Nanobody design against a bacterial DUF2283 domain-containing protein

This site on a bacterial DUF2283 domain-containing protein poses a problem of charge and hydration. Its strands and loops are rich in aspartate and glutamate, with only scattered basic and hydrophobic side chains, so a binder must cover a surface that water already serves well.

Target sequence: MRIEYDPEANALYIRFRDTKPADNIDIQDGLTVDLDDQKRLIGIEILDLSHRLPPDTLATITLQNLLTSTS

Starting nanobody (VHH) sequence: QVQLVESGGGLVRPGGSLRLSCAASGSSISDYRMGWYRQAPGKQRELVARINYLGTINYADSVKGRFTISRDNAKNAVYLQMNSLKPEDTAVYYCNAKDYEGFSLSYWGQGTQVTVSS

A model of the two together, with the target as the first chain:
Amino acid sequence: MRIEYDPEANALYIRFRDTKPADNIDIQDGLTVDLDDQKRLIGIEILDLSHRLPPDTLATITLQNLLTSTS
Amino acid sequence: QVQLVESGGGLVRPGGSLRLSCAASGSSISDYRMGWYRQAPGKQRELVARINYLGTINYADSVKGRFTISRDNAKNAVYLQMNSLKPEDTAVYYCNAKDYEGFSLSYWGQGTQVTVSS
């Protein structure tokens, strides 16, 4: 899972798969879910990011209950 | 690599219209998220409109109902029709492109000046 931030574009992408999107669902203006050709989740696009998030949200990322590799 | 060149800016009175064009070269825009951003003096660059490669559109609240983004993949171009222009729309307008693989960086044009004044 990758969090891709572009400060110049004021936008964020959360990427779950490295596949070209074949479809998308617009949840609201500037919040779009990308899907592959089998309707599997590729990523989430968030536009106008600084107006959507509480102050200082991007200063910290906390990951809780991460799965451990068993292979 | 994609290269972007904006045109169609100018001076217009309040209530007027302008049509901006973004000509792309070097790559087909068919796989790109395309957008228009603007930057007024002393302000941060802000999103105006985005159209992705599947045709899904987003507008800033300040321009909804007045501006229309479109793309023409056959002409390798993106357009912004601006109607009912206001003095607060005065800015340099930039074309933006992001491919589907890389989100952290964009391709930007040089900008075109739009001035809305009496």

All structures and binding outcomes here are computed estimates, and none has been measured. Residues are numbered sequentially along each chain, not by an antibody scheme, and belong to the binder unless marked as the target's. Each candidate is built from and compared with the working design, the best one so far.

1. The first candidate has glutamine in place of Asn52 in CDR2 and methionine in place of Tyr100 in CDR3. Asn52 only grazes target Asn24, while Tyr100 rests against target Lys20 and Pro21 and hydrogen-bonds through its backbone to target Arg15. The pair gives a predicted loss. Gln52 bonds to target Asn24, and Met100 keeps the backbone bond while touching target Tyr13 and Pro21. CDR2 adds other contacts, but the bonds from Tyr37 to target Ala9 and from Glu101 to target Arg15 disappear. The effects of the two mutations cannot be separated.

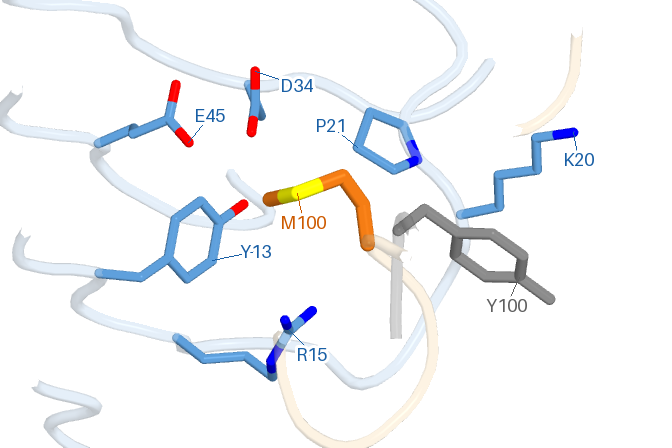
Methionine in place of Tyr100 near target Tyr13, Arg15, Lys20 and Pro21, with the old side chain gray, the new one orange and target residues blue. These views use one predicted model apiece and draw its polar contacts as dashes; the text follows the consensus of the predictions, so the two can differ.

2. Aspartate in place of Glu101 shortens a CDR3 residue whose backbone bonds to target Arg15. A predicted loss follows. That bond survives, but Lys98 loses its packing against target Asp6, as does Phe103 against target Ala11 and Leu12, suggesting a shift in the loop.

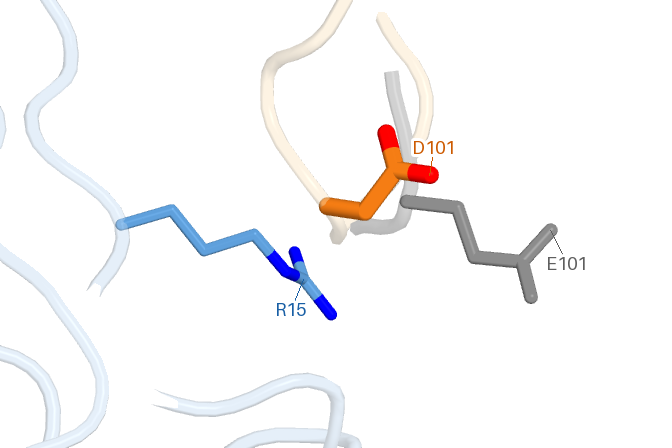
Aspartate in place of Glu101, beside target Arg15.

3. Phenylalanine in place of Leu54 enlarges a CDR2 side chain lying across target Ala22, Asp23 and Asn24. Predicted binding is essentially unchanged, and leucine stays. The ring also reaches target Pro21, but extra hydrophobic bulk seems to offer little along this partly polar stretch.

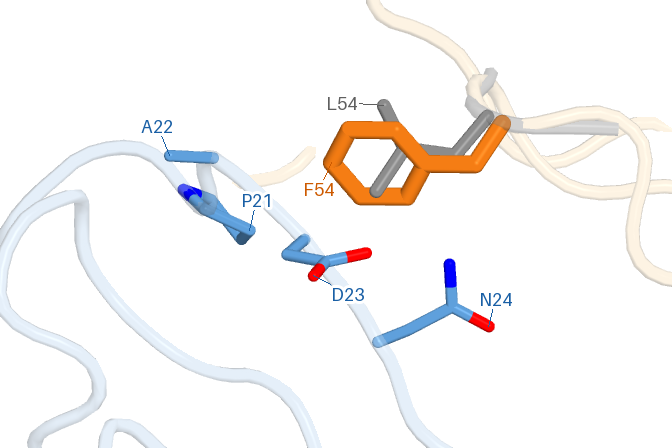
Phenylalanine in place of Leu54, along target Pro21 to Asn24.

4. Methionine goes in place of Phe103, a CDR3 residue nestled among target Glu4, Ala11, Leu12, Tyr13 and Glu45. The result is a predicted loss. Methionine retains a backbone bond to target Glu4 but packs only against that residue and target Tyr13, and Tyr37 loses its bond to target Ala9. A flexible chain probably fills this space less well than a flat ring.

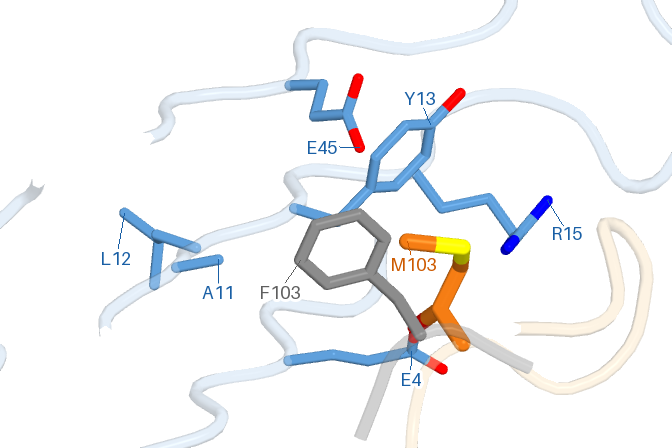
Methionine in place of Phe103, among target Glu4, Ala11, Leu12, Tyr13 and Glu45.

5. Aspartate in place of Gly102 adds a side chain where CDR3 hardly meets target Glu4 and Arg15. It brings a predicted gain and enters the working design. Ser104 now packs against target Glu4, but Asp102 sits near that same negative charge, and Glu101 loses its bond to target Arg15. These contacts do not readily explain the gain; replacing glycine may restrain the loop.

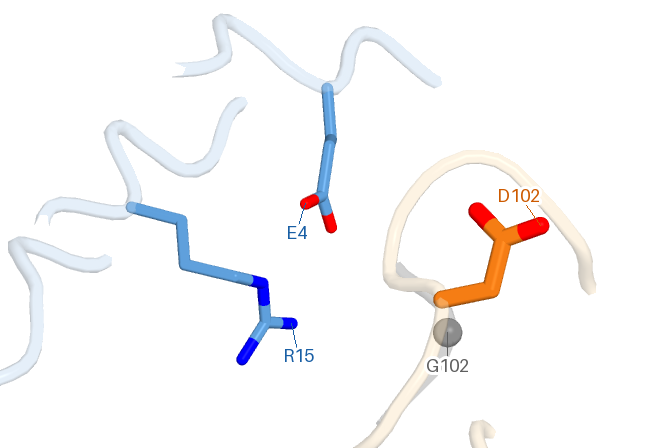
Aspartate in place of Gly102, near target Glu4 and Arg15.

6. Glutamine in place of Asn58 lengthens a CDR2 amide that currently bonds to target Asp29 and touches target Leu47. The prediction stays level, so the mutation is set aside. Glutamine still touches both residues but bonds to the backbone of target Gly30 instead, apparently an even trade.

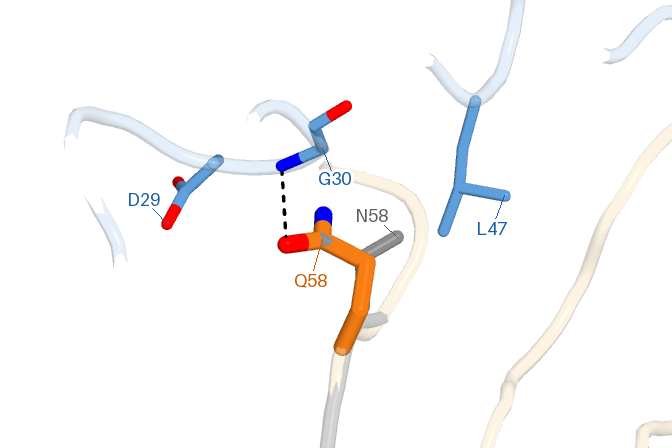
Glutamine in place of Asn58, with target Asp29, Gly30 and Leu47.

7. Methionine in place of Tyr100, now alone, removes the ring lying against target Lys20 and Pro21. There is no clear predicted change, and tyrosine remains. Methionine keeps contact with target Lys20 and the backbone bond to target Arg15, so the ring appears dispensable.

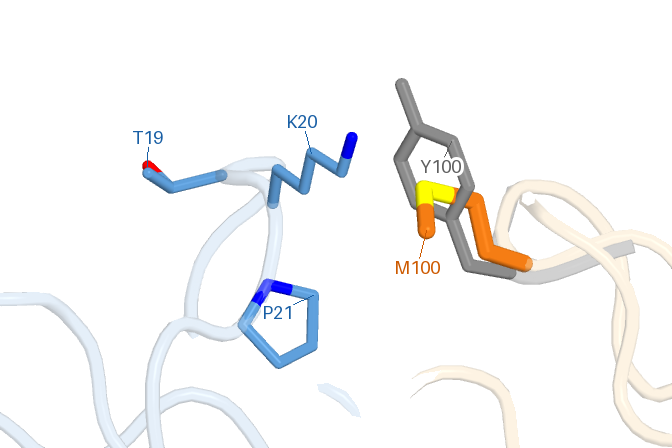
Methionine in place of Tyr100, beside target Thr19, Lys20 and Pro21.

8. This candidate has leucine in place of Arg50, a CDR2 residue that forms a salt bridge with target Glu45 and leans on target Leu47. The predicted loss is large. The complex cannot be modelled reliably, leaving the new contacts unknown. A likely cause is that short, uncharged leucine cannot pair with the target's carboxylate.

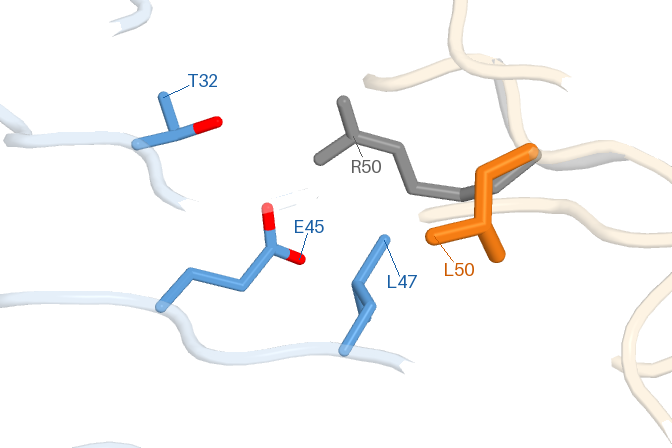
Leucine in place of Arg50, overlaid on the earlier design's pose near target Thr32, Glu45 and Leu47.

9. Glutamate in place of Tyr100 puts an acid where the ring meets target Lys20 and Pro21. This produces a large predicted loss. Glu100 keeps only the backbone bond to target Arg15. Although CDR2 gains hydrogen bonds, Phe103 loses packing against target Ala11 and Leu12, and Ser104 against target Glu4. This wider disturbance of CDR3 may matter more than the missing ring.

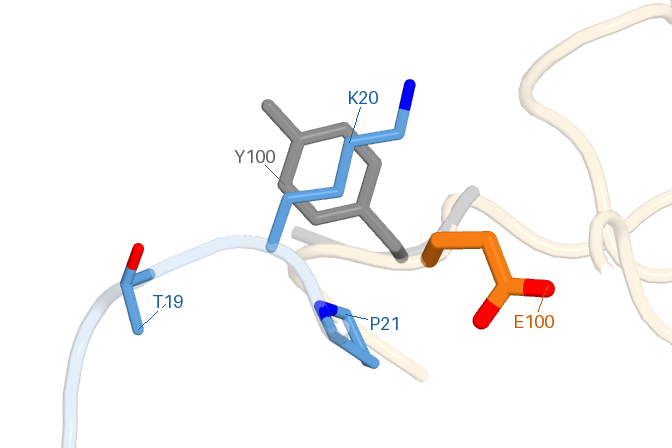
Glutamate in place of Tyr100, beside target Thr19, Lys20 and Pro21.

10. Isoleucine goes in place of Lys98, the CDR3 salt-bridge partner of target Asp6. A large predicted loss results. Isoleucine scarcely reaches the aspartate, which Phe103 now contacts, and Ser104 loses its packing against target Glu4. Leaving an interface carboxylate without its positive partner is probably the main cost.

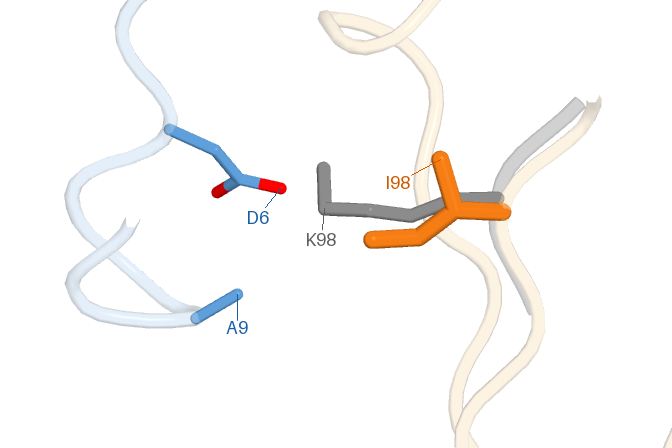
Isoleucine in place of Lys98, near target Asp6 and Ala9.

11. Isoleucine in place of Phe103 sets a branched chain where the ring touches target Glu4, Ala11, Leu12, Tyr13 and Glu45. The candidate shows a predicted loss. The backbone bond to target Glu4 holds, but packing narrows to target Leu12 and Tyr13. As with methionine, hydrophobicity seems insufficient without the ring's size and shape.

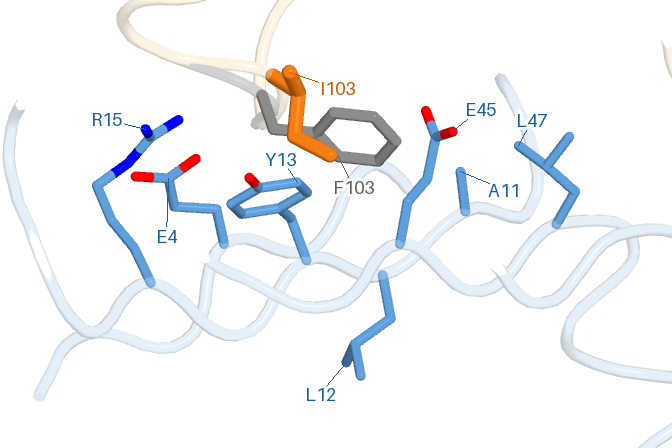
Isoleucine in place of Phe103, among target Glu4, Ala11, Leu12, Tyr13 and Glu45.

12. CDR2 receives threonine in place of Asn52 and asparagine in place of Thr56. Asn52 only brushes target Asn24, while Thr56 hydrogen-bonds to it. Together they yield a predicted gain, and both are carried forward. Both new residues pack against target Asn24; Thr52 takes over the bond to it, and Asn56 bonds to target Asp26. Arg50 also gains a bond to target Thr32, and Tyr53 to the backbone of target Pro21. The broader polar network plausibly explains the gain, though neither mutation can be credited alone.

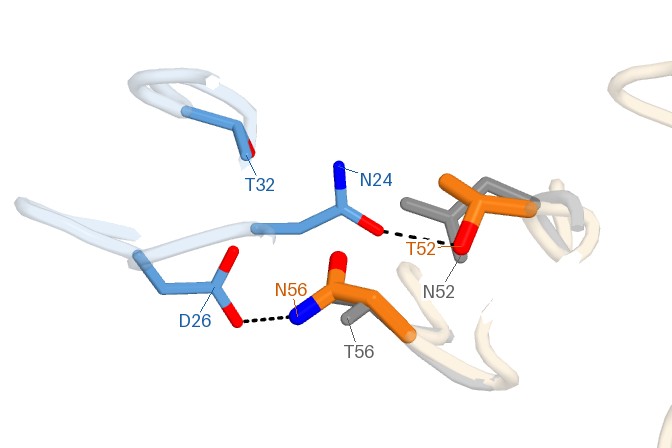
Threonine in place of Asn52 and asparagine in place of Thr56, with target Asn24, Asp26 and Thr32.

13. Aspartate in place of Tyr100 brings a short acid to the position facing target Lys20 and Pro21. Predicted binding holds steady, and the working design keeps tyrosine. Asp100 makes only the backbone bond to target Arg15, and Tyr53 loses packing against target Pro21. Neighbouring CDR3 contacts survive, which may explain the contrast with glutamate, although the working design has also changed since then.

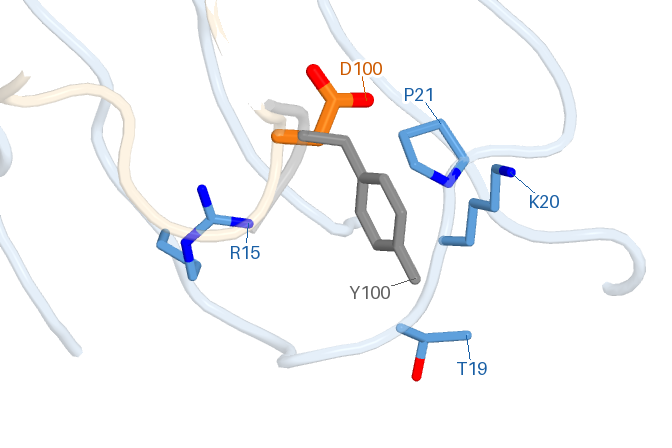
Aspartate in place of Tyr100, near target Arg15, Thr19, Lys20 and Pro21.

14. Phenylalanine in place of Tyr100 comes with arginine in place of Asp102. The tyrosine contacts target Arg15, Lys20 and Pro21, and the aspartate lies near target Glu4. The predicted effect is neutral, and neither is kept. Phe100 extends its packing to target Tyr13, Arg15, Thr19 and Ile42, Arg102 makes little contact with target Glu4, and Lys98 loses packing against target Asp6. Unless the mutations offset each other, the charge at position 102 seems unimportant.

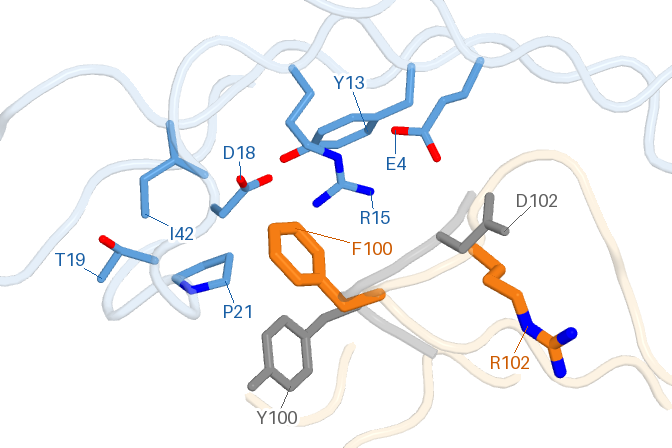
Phenylalanine in place of Tyr100 and arginine in place of Asp102, with target Glu4, Tyr13, Arg15, Pro21 and Ile42.

15. Serine goes in place of Arg50, which now bonds to target Thr32 as well as pairing with target Glu45 and touching target Leu47. The outcome is a large predicted loss. Serine merely skims target Leu47, and the salt bridge from Arg33 to target Asp34 also breaks. With a polar and a hydrophobic replacement faring alike, arginine's charge and reach are probably what count.

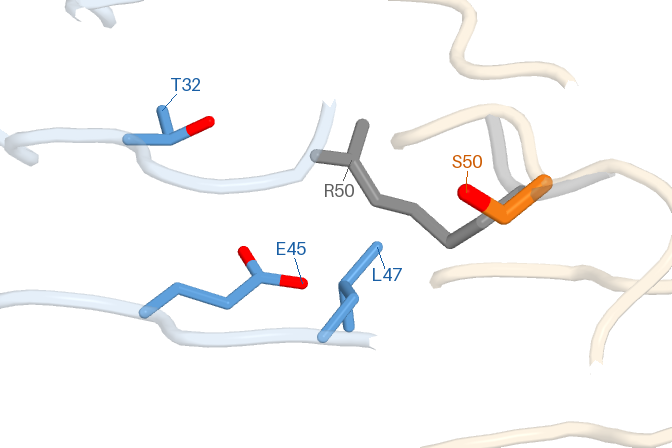
Serine in place of Arg50, near target Thr32, Glu45 and Leu47.

16. Aspartate in place of Glu101 returns, with the glutamate now only marginally touching target Glu4 and Arg15. This time the prediction hardly moves, and glutamate stays. Aspartate just grazes target Arg15, and the neighbouring contacts hold, perhaps because the loop sits differently than in candidate 2.

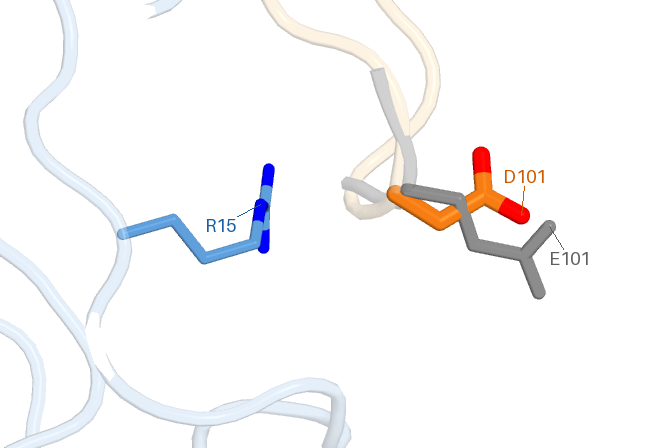
Aspartate in place of Glu101, near target Arg15.

17. Glutamine in place of Asn58 is also revisited, now that the asparagine touches only target Leu47. It delivers a predicted gain and joins the working design. Gln58 hydrogen-bonds to target Asp26 and Thr32 and to the backbone of target Gln28 and Gly30, while packing against target Asp29 and Leu47. The longer amide here adds bonds where in candidate 6 it only exchanged them, possibly because the mutations at 52 and 56 have altered its surroundings.

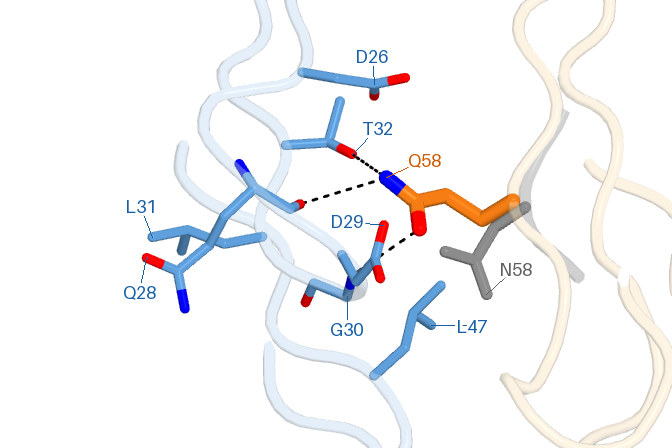
Glutamine in place of Asn58, among target Asp26, Gln28, Gly30, Thr32 and Leu47.

The best design overall is candidate 17, carrying Thr52, Asn56, Gln58 and Asp102. It shows a large predicted gain over the start, and its interface is modelled with confidence.

Final sequence: QVQLVESGGGLVRPGGSLRLSCAASGSSISDYRMGWYRQAPGKQRELVARITYLGNIQYADSVKGRFTISRDNAKNAVYLQMNSLKPEDTAVYYCNAKDYEDFSLSYWGQGTQVTVSS

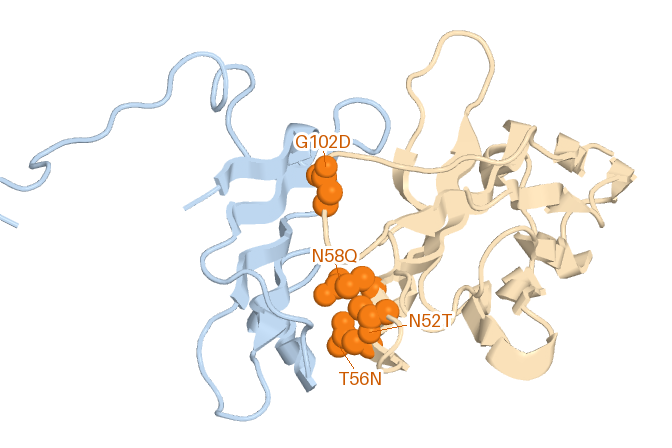
The final complex, with the target pale blue, the binder pale orange and the side chains that differ from the start as orange spheres.

The predictions favor long, positive side chains opposite the target's acids, above all Arg50 at target Glu45 and Lys98 at target Asp6. They also favor an aromatic ring at 103 beside target Tyr13, and neutral hydrogen-bonding side chains at 52, 56 and 58, taken together, along target Asn24 to Thr32. Asp31, Arg33 and Lys64 form further modelled salt bridges, but their importance is untested. Position 102 does better with aspartate than with glycine, perhaps for conformational reasons, while extra packing at 54 or 100 shows no clear predicted benefit. The changes to avoid are uncharged residues at 50 or 98, non-aromatic replacements at 103 and glutamate at 100. A mutation with no predicted effect can merit another try once its neighbours change.